# Side-chain substitutions in a minibinder against dehydroascorbate reductase

The target was dehydroascorbate reductase from flowering plants (Mesangiospermae), possibly a single domain of the enzyme. Its site was a largely helical surface of aromatic and aliphatic side chains, interspersed with histidines and lysines. All structures and binding outcomes described here were computed rather than measured.

Target sequence: MTRGSKLFPSFVKFLKSKDPSDGTEQALLDELNTLEEHLKAHGPYVGGEKISAADLSLAPKLFHLEVALGHFKNWTIPESLSHVKNYMKVR

Starting binder, 68 residues: QSRRERIEKLLAIMKEAKKNPEFRLKFEENGLSLEELVDEYEKAIDSGDEDKARDIFIDFMEVVYGAQ

Predicted starting complex, target first:
Amino acid sequence: MTRGSKLFPSFVKFLKSKDPSDGTEQALLDELNTLEEHLKAHGPYVGGEKISAADLSLAPKLFHLEVALGHFKNWTIPESLSHVKNYMKVR
Amino acid sequence: QSRRERIEKLLAIMKEAKKNPEFRLKFEENGLSLEELVDEYEKAIDSGDEDKARDIFIDFMEVVYGAQ
């Protein structure tokens, strides 16, 4: 899960995708679900109750991912991933 | 969020990176000018060339976040 090295490649593949049946959306969802389970068990931040270096890396990636996919793919992180959604709140 | 708000946020992300000299160096190491990428992104958005805008933003993200 915290080996989130697959999150960004999966995001890029989905963002580039022009074929909705090529599996890239599901691959991204699998990585997000892995993150969801981590935050549920160990959150609210990646390292626990306090912000750590891992959050400085991850939080900007998630915000950029959602903005880009929202614009280019008309896609948003599902509401069922509530711990990810709460982690991403800016307001 | 409206489409206009998303476009503005994407631009803000790229423009904010211009303020960080570490990113300037990182882009130069990849043979890219961050200033030119921001300008080209704005032109693509203004002309409605969404494919070009997406490709420019991907190039931006790959430099900022691409290496593990």
């Amino acid at each position: 899960m915290t080996r989130g090295s697959k999150l960004f490649p999966s995001f890029v593949k989905f963002l580039k995708s022009k074929d909705p049946s090529d599996g890239t959306e599901q691959a991204l969802l699998d990585e997000l679900n892995t993150l969801e389970e981590h935050l549920k068990a160990h959150g609210p931040y990646v390292g626990g109750e306090k912000i750590s270096a891992a959050d400085l890396s991850l939080a900007p990636k998630l915000f950029h991912l959602e903005v880009a996919l929202g614009h280019f793919k008309n896609w948003t992180i599902p509401e069922s991933l509530s711990h990810v959604k709460n982690y991403m709140k800016v307001r | 969020q409206s489409r206009r708000e998303r476009i503005e946020k994407l631009l803000a992300i790229m423009k904010e990176a211009k303020k960080n000299p570490e990113f300037r160096l990182k882009f130069e190491e990849n043979g890219l000018s961050l200033e030119e990428l921001v300008d080209e992104y704005e032109k693509a958005i203004d002309s409605g060339d969404e494919d070009k805008a997406r490709d420019i933003f991907i190039d931006f993200m790959e430099v900022v976040y691409g290496a593990q």

Helix 1 of the binder lay along target residues His64 to Phe72, while helix 4 reached from His71 and Phe72 past Leu15 to Phe8. Each variant was built on the best design so far, the current lead, and compared with it. All substitutions refer to the binder.

## The two contact helices and their surroundings

Binding-wise, the variant combining I7V, M61K and E62N was predicted to be severely impaired, and no reliable complex emerged. Binder Ile7 had contacted target His71, Glu62 had contacted Phe8, and Met61 had nestled among Phe8, Phe11 and His64. Burying a charged lysine among those rings was a plausible cause, although it was not tested alone.

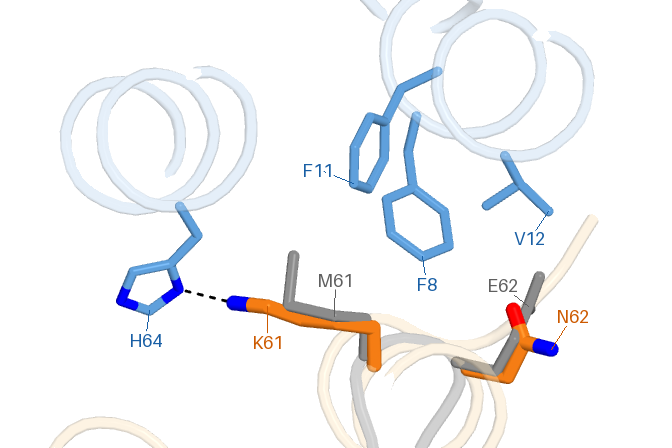
M61K and E62N near target Phe8, Phe11, Val12 and His64, with old side chains gray, new ones orange and target residues blue. Dashes in these pictures mark polar contacts in a single prediction; the text counts only contacts that most of the models share.

Versus the current lead, L10V with Y41L was predicted to bind about equally well. In helix 1, Leu10 had engaged target Val67, Ala68, His71 and Phe72, whereas the shorter valine only grazed Val67 and Phe72. In helix 3, Leu41 lost the tyrosine's faint contact with Phe72. Binder Ile7 and Ile13 picked up Phe72 and Val67 respectively, perhaps compensating.

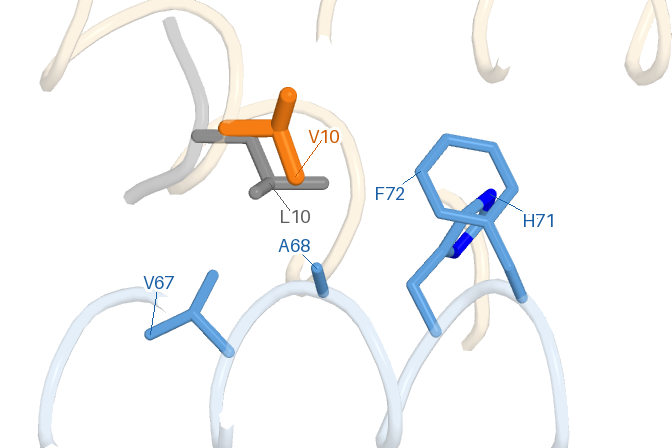
L10V beside target Val67, Ala68, His71 and Phe72.

Modelled affinity was maintained following E62R. Arginine rested against target Phe8 as glutamate had, suggesting that charge mattered little to this helix 4 contact.

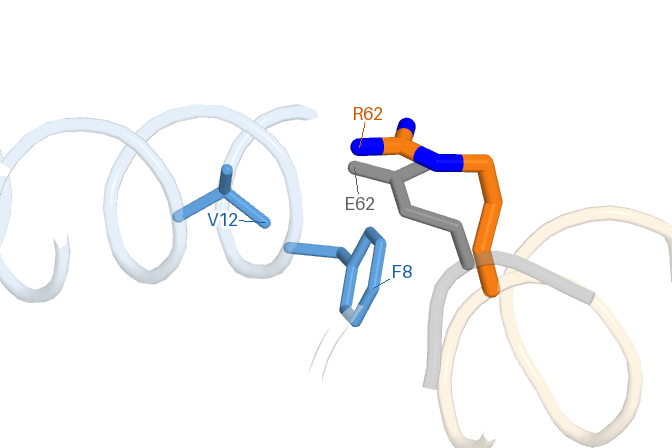
E62R beside target Phe8 and Val12.

The predicted affinity class for R54K with I58P was unaltered. Lys54 kept the arginine's contact with target Phe72 but left Leu15 and the similarly charged Lys18. Proline, although usually disruptive in helices, preserved the isoleucine's contacts with Leu15 and Lys16. Binder Asp59 gained a salt bridge to Lys16, while Met61 exchanged Phe8 and His64 for Leu15, so gains may have offset losses.

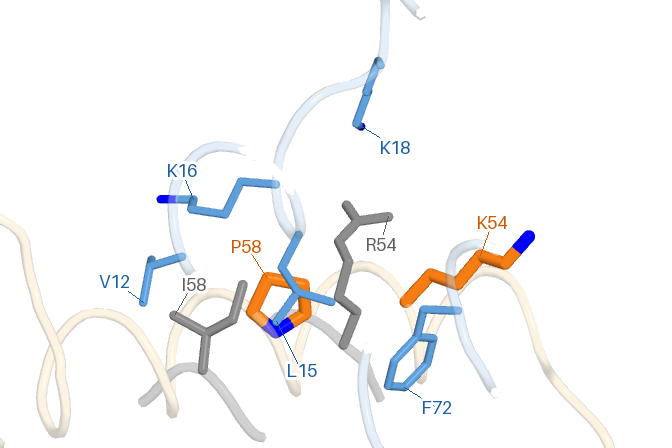
R54K and I58P near target Val12, Leu15, Lys16, Lys18 and Phe72.

In binding terms, the I58K variant was predicted to be greatly weakened, and its placement on the target could not be modelled with confidence. Ile58 had lain against target Leu15 and Lys16. A positive charge probably suited neither the hydrophobic leucine nor the neighbouring lysine.

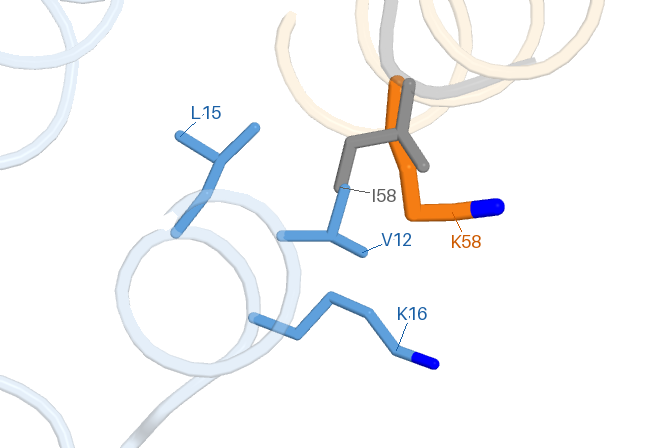
I58K near target Val12, Leu15 and Lys16.

Against the current lead, R54M with I58V bound comparably in the prediction. Met54 retained target Leu15 and Phe72, added Lys16 and removed the positive charge near Lys18. Val58 kept Leu15 and Lys16 and also reached Val12. Position 58 thus appeared to accept several nonpolar shapes.

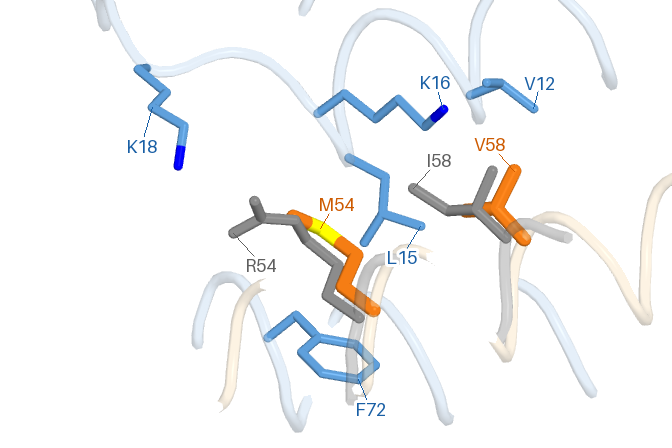
R54M and I58V near target Val12, Leu15, Lys16, Lys18 and Phe72.

Computed affinity held steady after E62I. Isoleucine took over the glutamate's contact with target Phe8, and greater hydrophobicity brought no evident benefit.

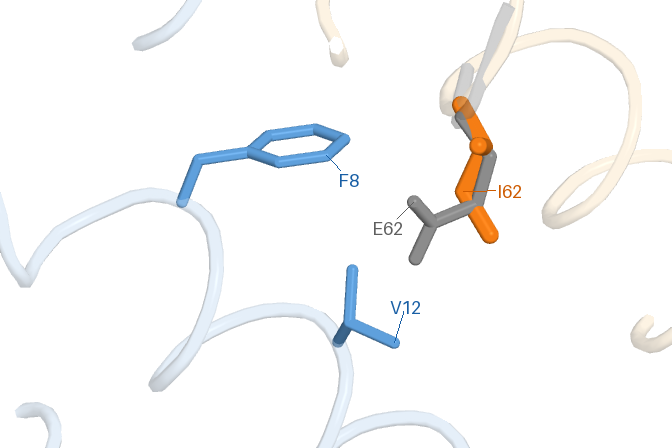
E62I beside target Phe8 and Val12.

For I7T, the expected affinity stayed in the same class. The smaller, polar threonine only brushed target His71, while binder Ile13 gained Phe63. Close packing at position 7 therefore seemed dispensable.

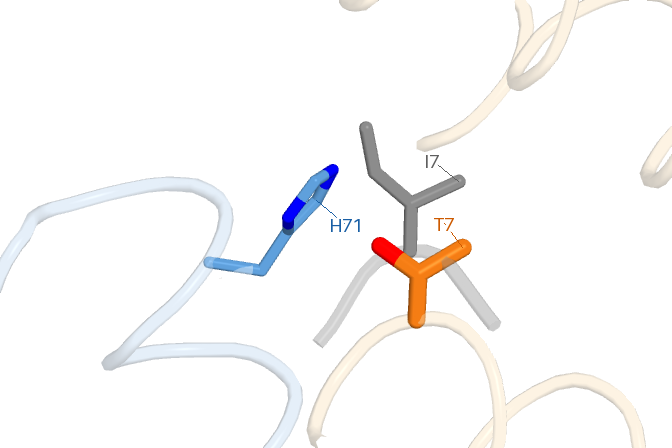
I7T beside target His71.

Predicted binding of the F57S variant was essentially unchanged. In helix 4, Phe57 had covered target Ala68, whereas serine made only glancing contact with His64 and Phe72. Binder Arg6 lost its hydrogen bond to the Gly70 backbone and Leu10 lost His71. New contacts from binder Ile13 to Phe63 and from Phe60 to His64 may have made up the difference.

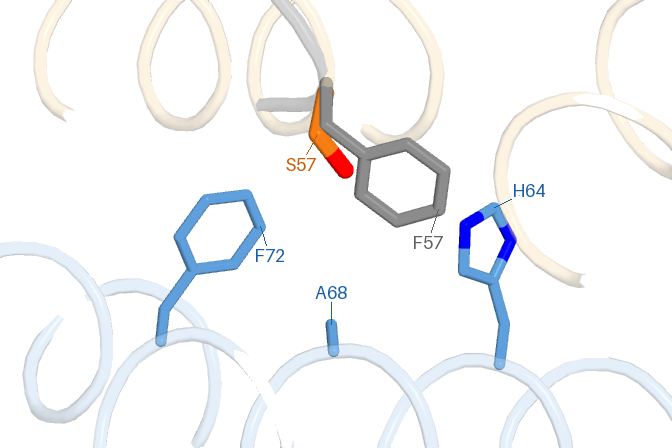
F57S near target His64, Ala68 and Phe72.

## The end of helix 4

Relative to the current lead, Y65H was predicted to bind far better, and it became the new lead. Tyr65 had contacted target Phe8, Lys61 and His64 and had hydrogen-bonded to His64. Histidine kept that bond, along with Phe8 and Lys61, but now packed against Pro60 instead of His64. Binder Ile13 also gained Phe63. The smaller ring may have fitted this recess more closely while preserving the polar interaction.

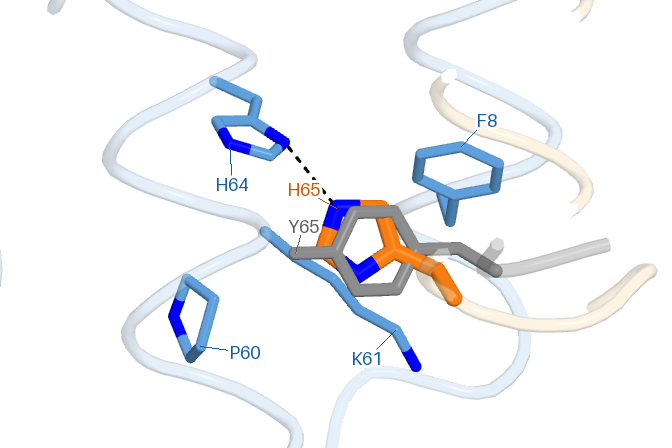
Y65H among target Phe8, Pro60, Lys61 and His64.

## Helix 2, away from the contact surface

Following L25K, predicted affinity remained about the same. Neither leucine nor lysine made persistent contact with the target, consistent with a position outside the interface.

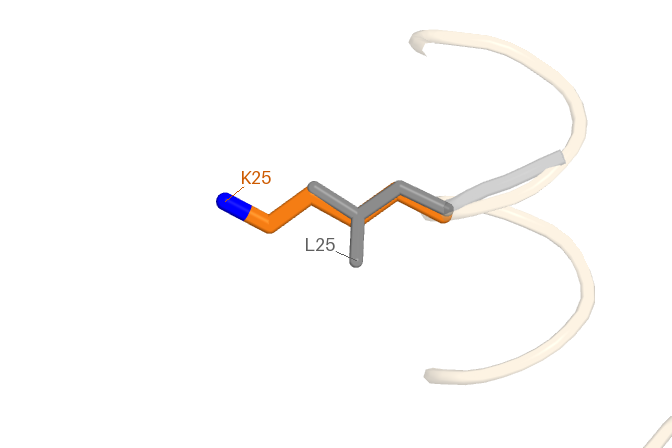
L25K, with no target residue close enough to be drawn.

The computed affinity class for F23E was improved, and the substitution was carried forward. Neither side chain engaged the target consistently, so the contacts did not explain the gain. An effect on the binder's own fold or overall charge was possible.

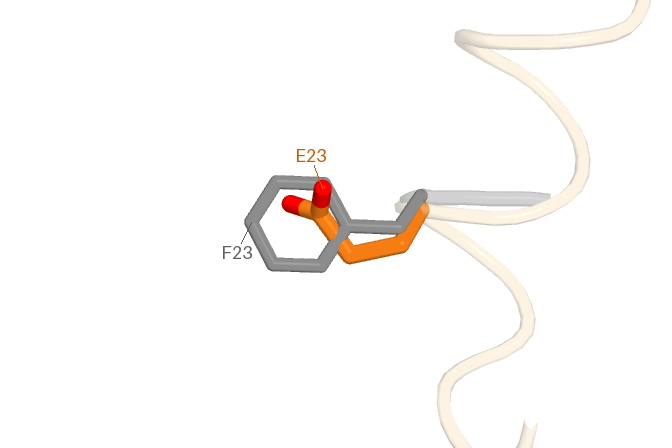
F23E, with no target residue near enough to show.

Binding-wise, L25K was again predicted to be neutral when tested on the lead containing Glu23. Position 25 still had no lasting contact with the target.

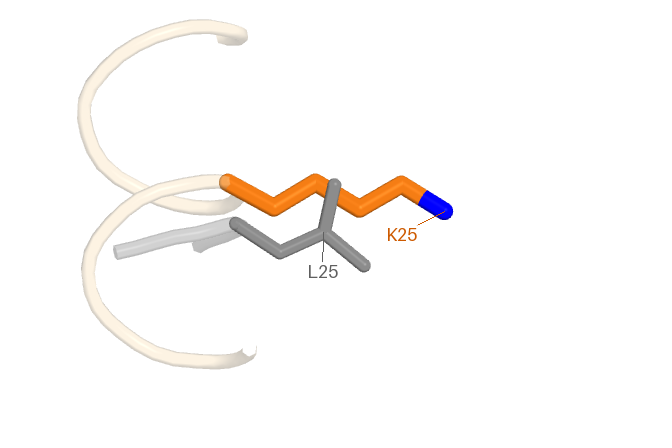
L25K in the Glu23 background, with no target residue in drawing range.

## Helix 1 and its partners across the interface

Compared with the current lead, K9V was expected to bind equally well. Valine touched target Val67 as lysine had, suggesting that this contact did not require the lysine's charge.

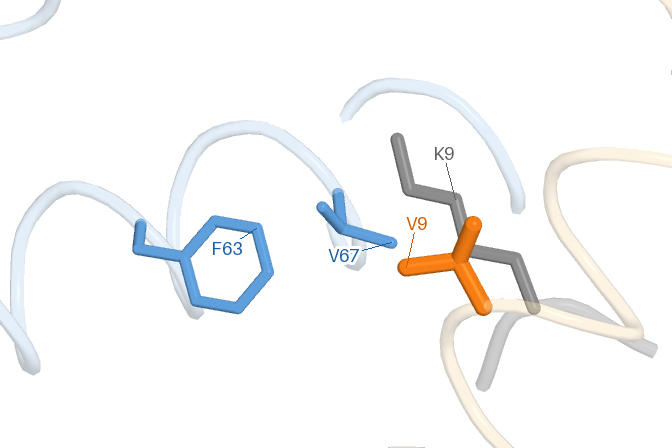
K9V near target Phe63 and Val67.

Modelled affinity was preserved with A12S. Neither alanine nor serine formed a stable target contact, so the added hydroxyl had no evident partner there.

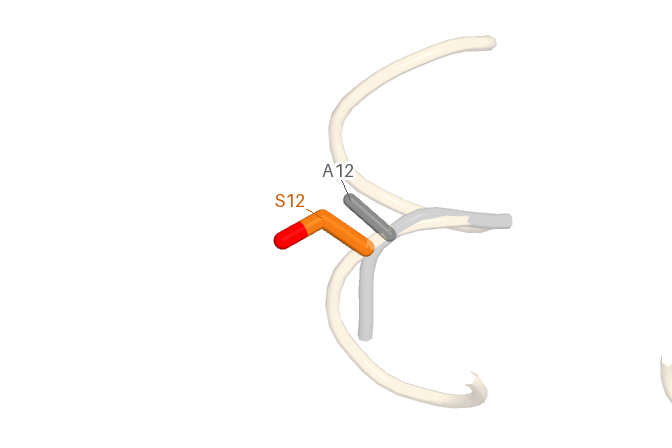
A12S, with no target residue close enough to appear.

The predicted affinity class for I7V, M61L and E62R together was improved, and all three entered the lead. Leu61 kept the methionine's contacts with target Phe8, Phe11 and His64, while Val7 loosened the contact with His71. Glu62 had by now only skimmed Phe8 and Val12, and its replacement placed a positive charge near Lys16. Binder Arg6 switched its hydrogen bond from the Gly70 backbone to His71, Arg3 lost His71 and Leu10 lost Ala68. Leucine may have suited the aromatic pocket, but no single substitution could be credited.

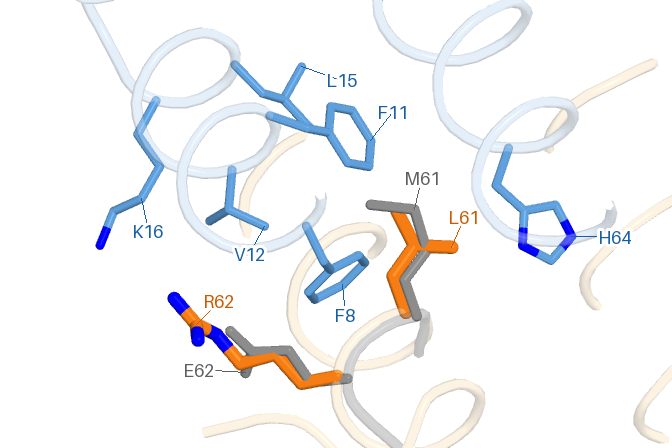
M61L and E62R near target Phe8, Phe11, Val12, Leu15, Lys16 and His64.

In binding terms, the variant pairing K9A with Y41F was predicted to be improved, and both were retained. Lys9 had contacted target Phe63 and Val67, whereas alanine only grazed Val67. Phe41 lightly touched Phe72, with which Tyr41 no longer made regular contact, and binder Leu10 regained Ala68. Trimming the lysine and removing the hydroxyl may have let the hydrophobic surfaces settle together, but their contributions were not separated.

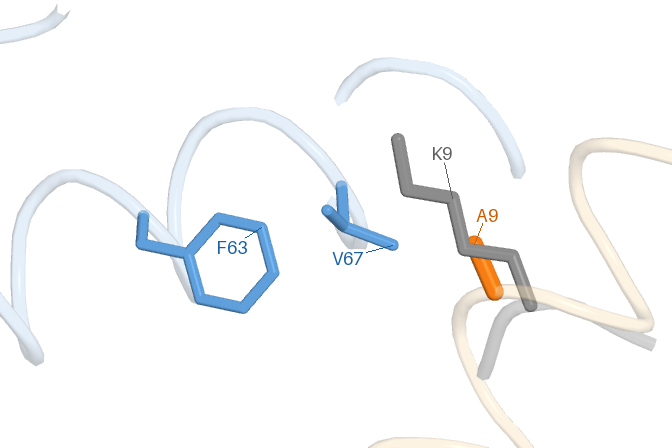
K9A near target Phe63 and Val67.

## What the target asks of a binder

This last variant was the best overall, carrying I7V, K9A, F23E, Y41F, M61L, E62R and Y65H. It was predicted to bind far better than the starting design, with a confidently modelled interface.

Final binder: QSRRERVEALLAIMKEAKKNPEERLKFEENGLSLEELVDEFEKAIDSGDEDKARDIFIDFLRVVHGAQ

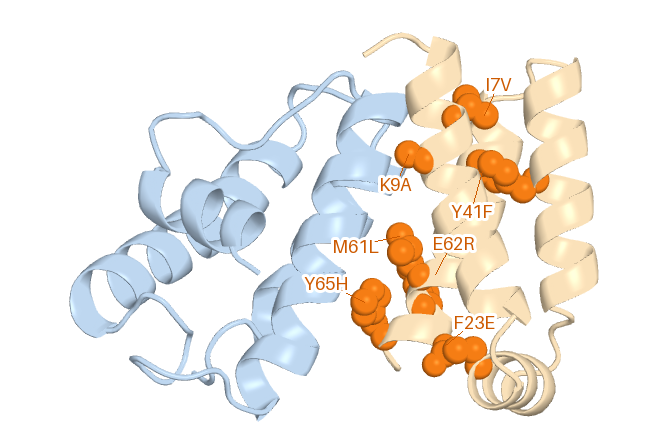
The final complex, with the target pale blue, the binder pale orange and side chains that differ from the start as orange spheres.

The predictions favored a hydrophobic contact surface spread over two helices. In helix 1, binder Leu10 and Ile13 covered the target's stretch from Phe63 to Phe72. In helix 4, Ala53 and Arg54 met Phe72, Phe57 covered Ala68, Ile58 lay against Leu15 and Lys16, and Leu61 sat among Phe8, Phe11 and His64. Histidine at position 65, hydrogen-bonded to target His64, gave the largest predicted gain. Binder Glu50 added a hydrogen bond to His71 and Asp51 a salt bridge to Lys18, although neither position was varied.

Positions 7, 9, 54, 57 and 62 tolerated quite different side chains. Away from the interface, the models preferred glutamate to phenylalanine at position 23, for reasons that remained unclear. Above all, they favored keeping positions 58 and 61 nonpolar and avoiding lysine there, a conclusion supported directly at 58 and only by inference at 61.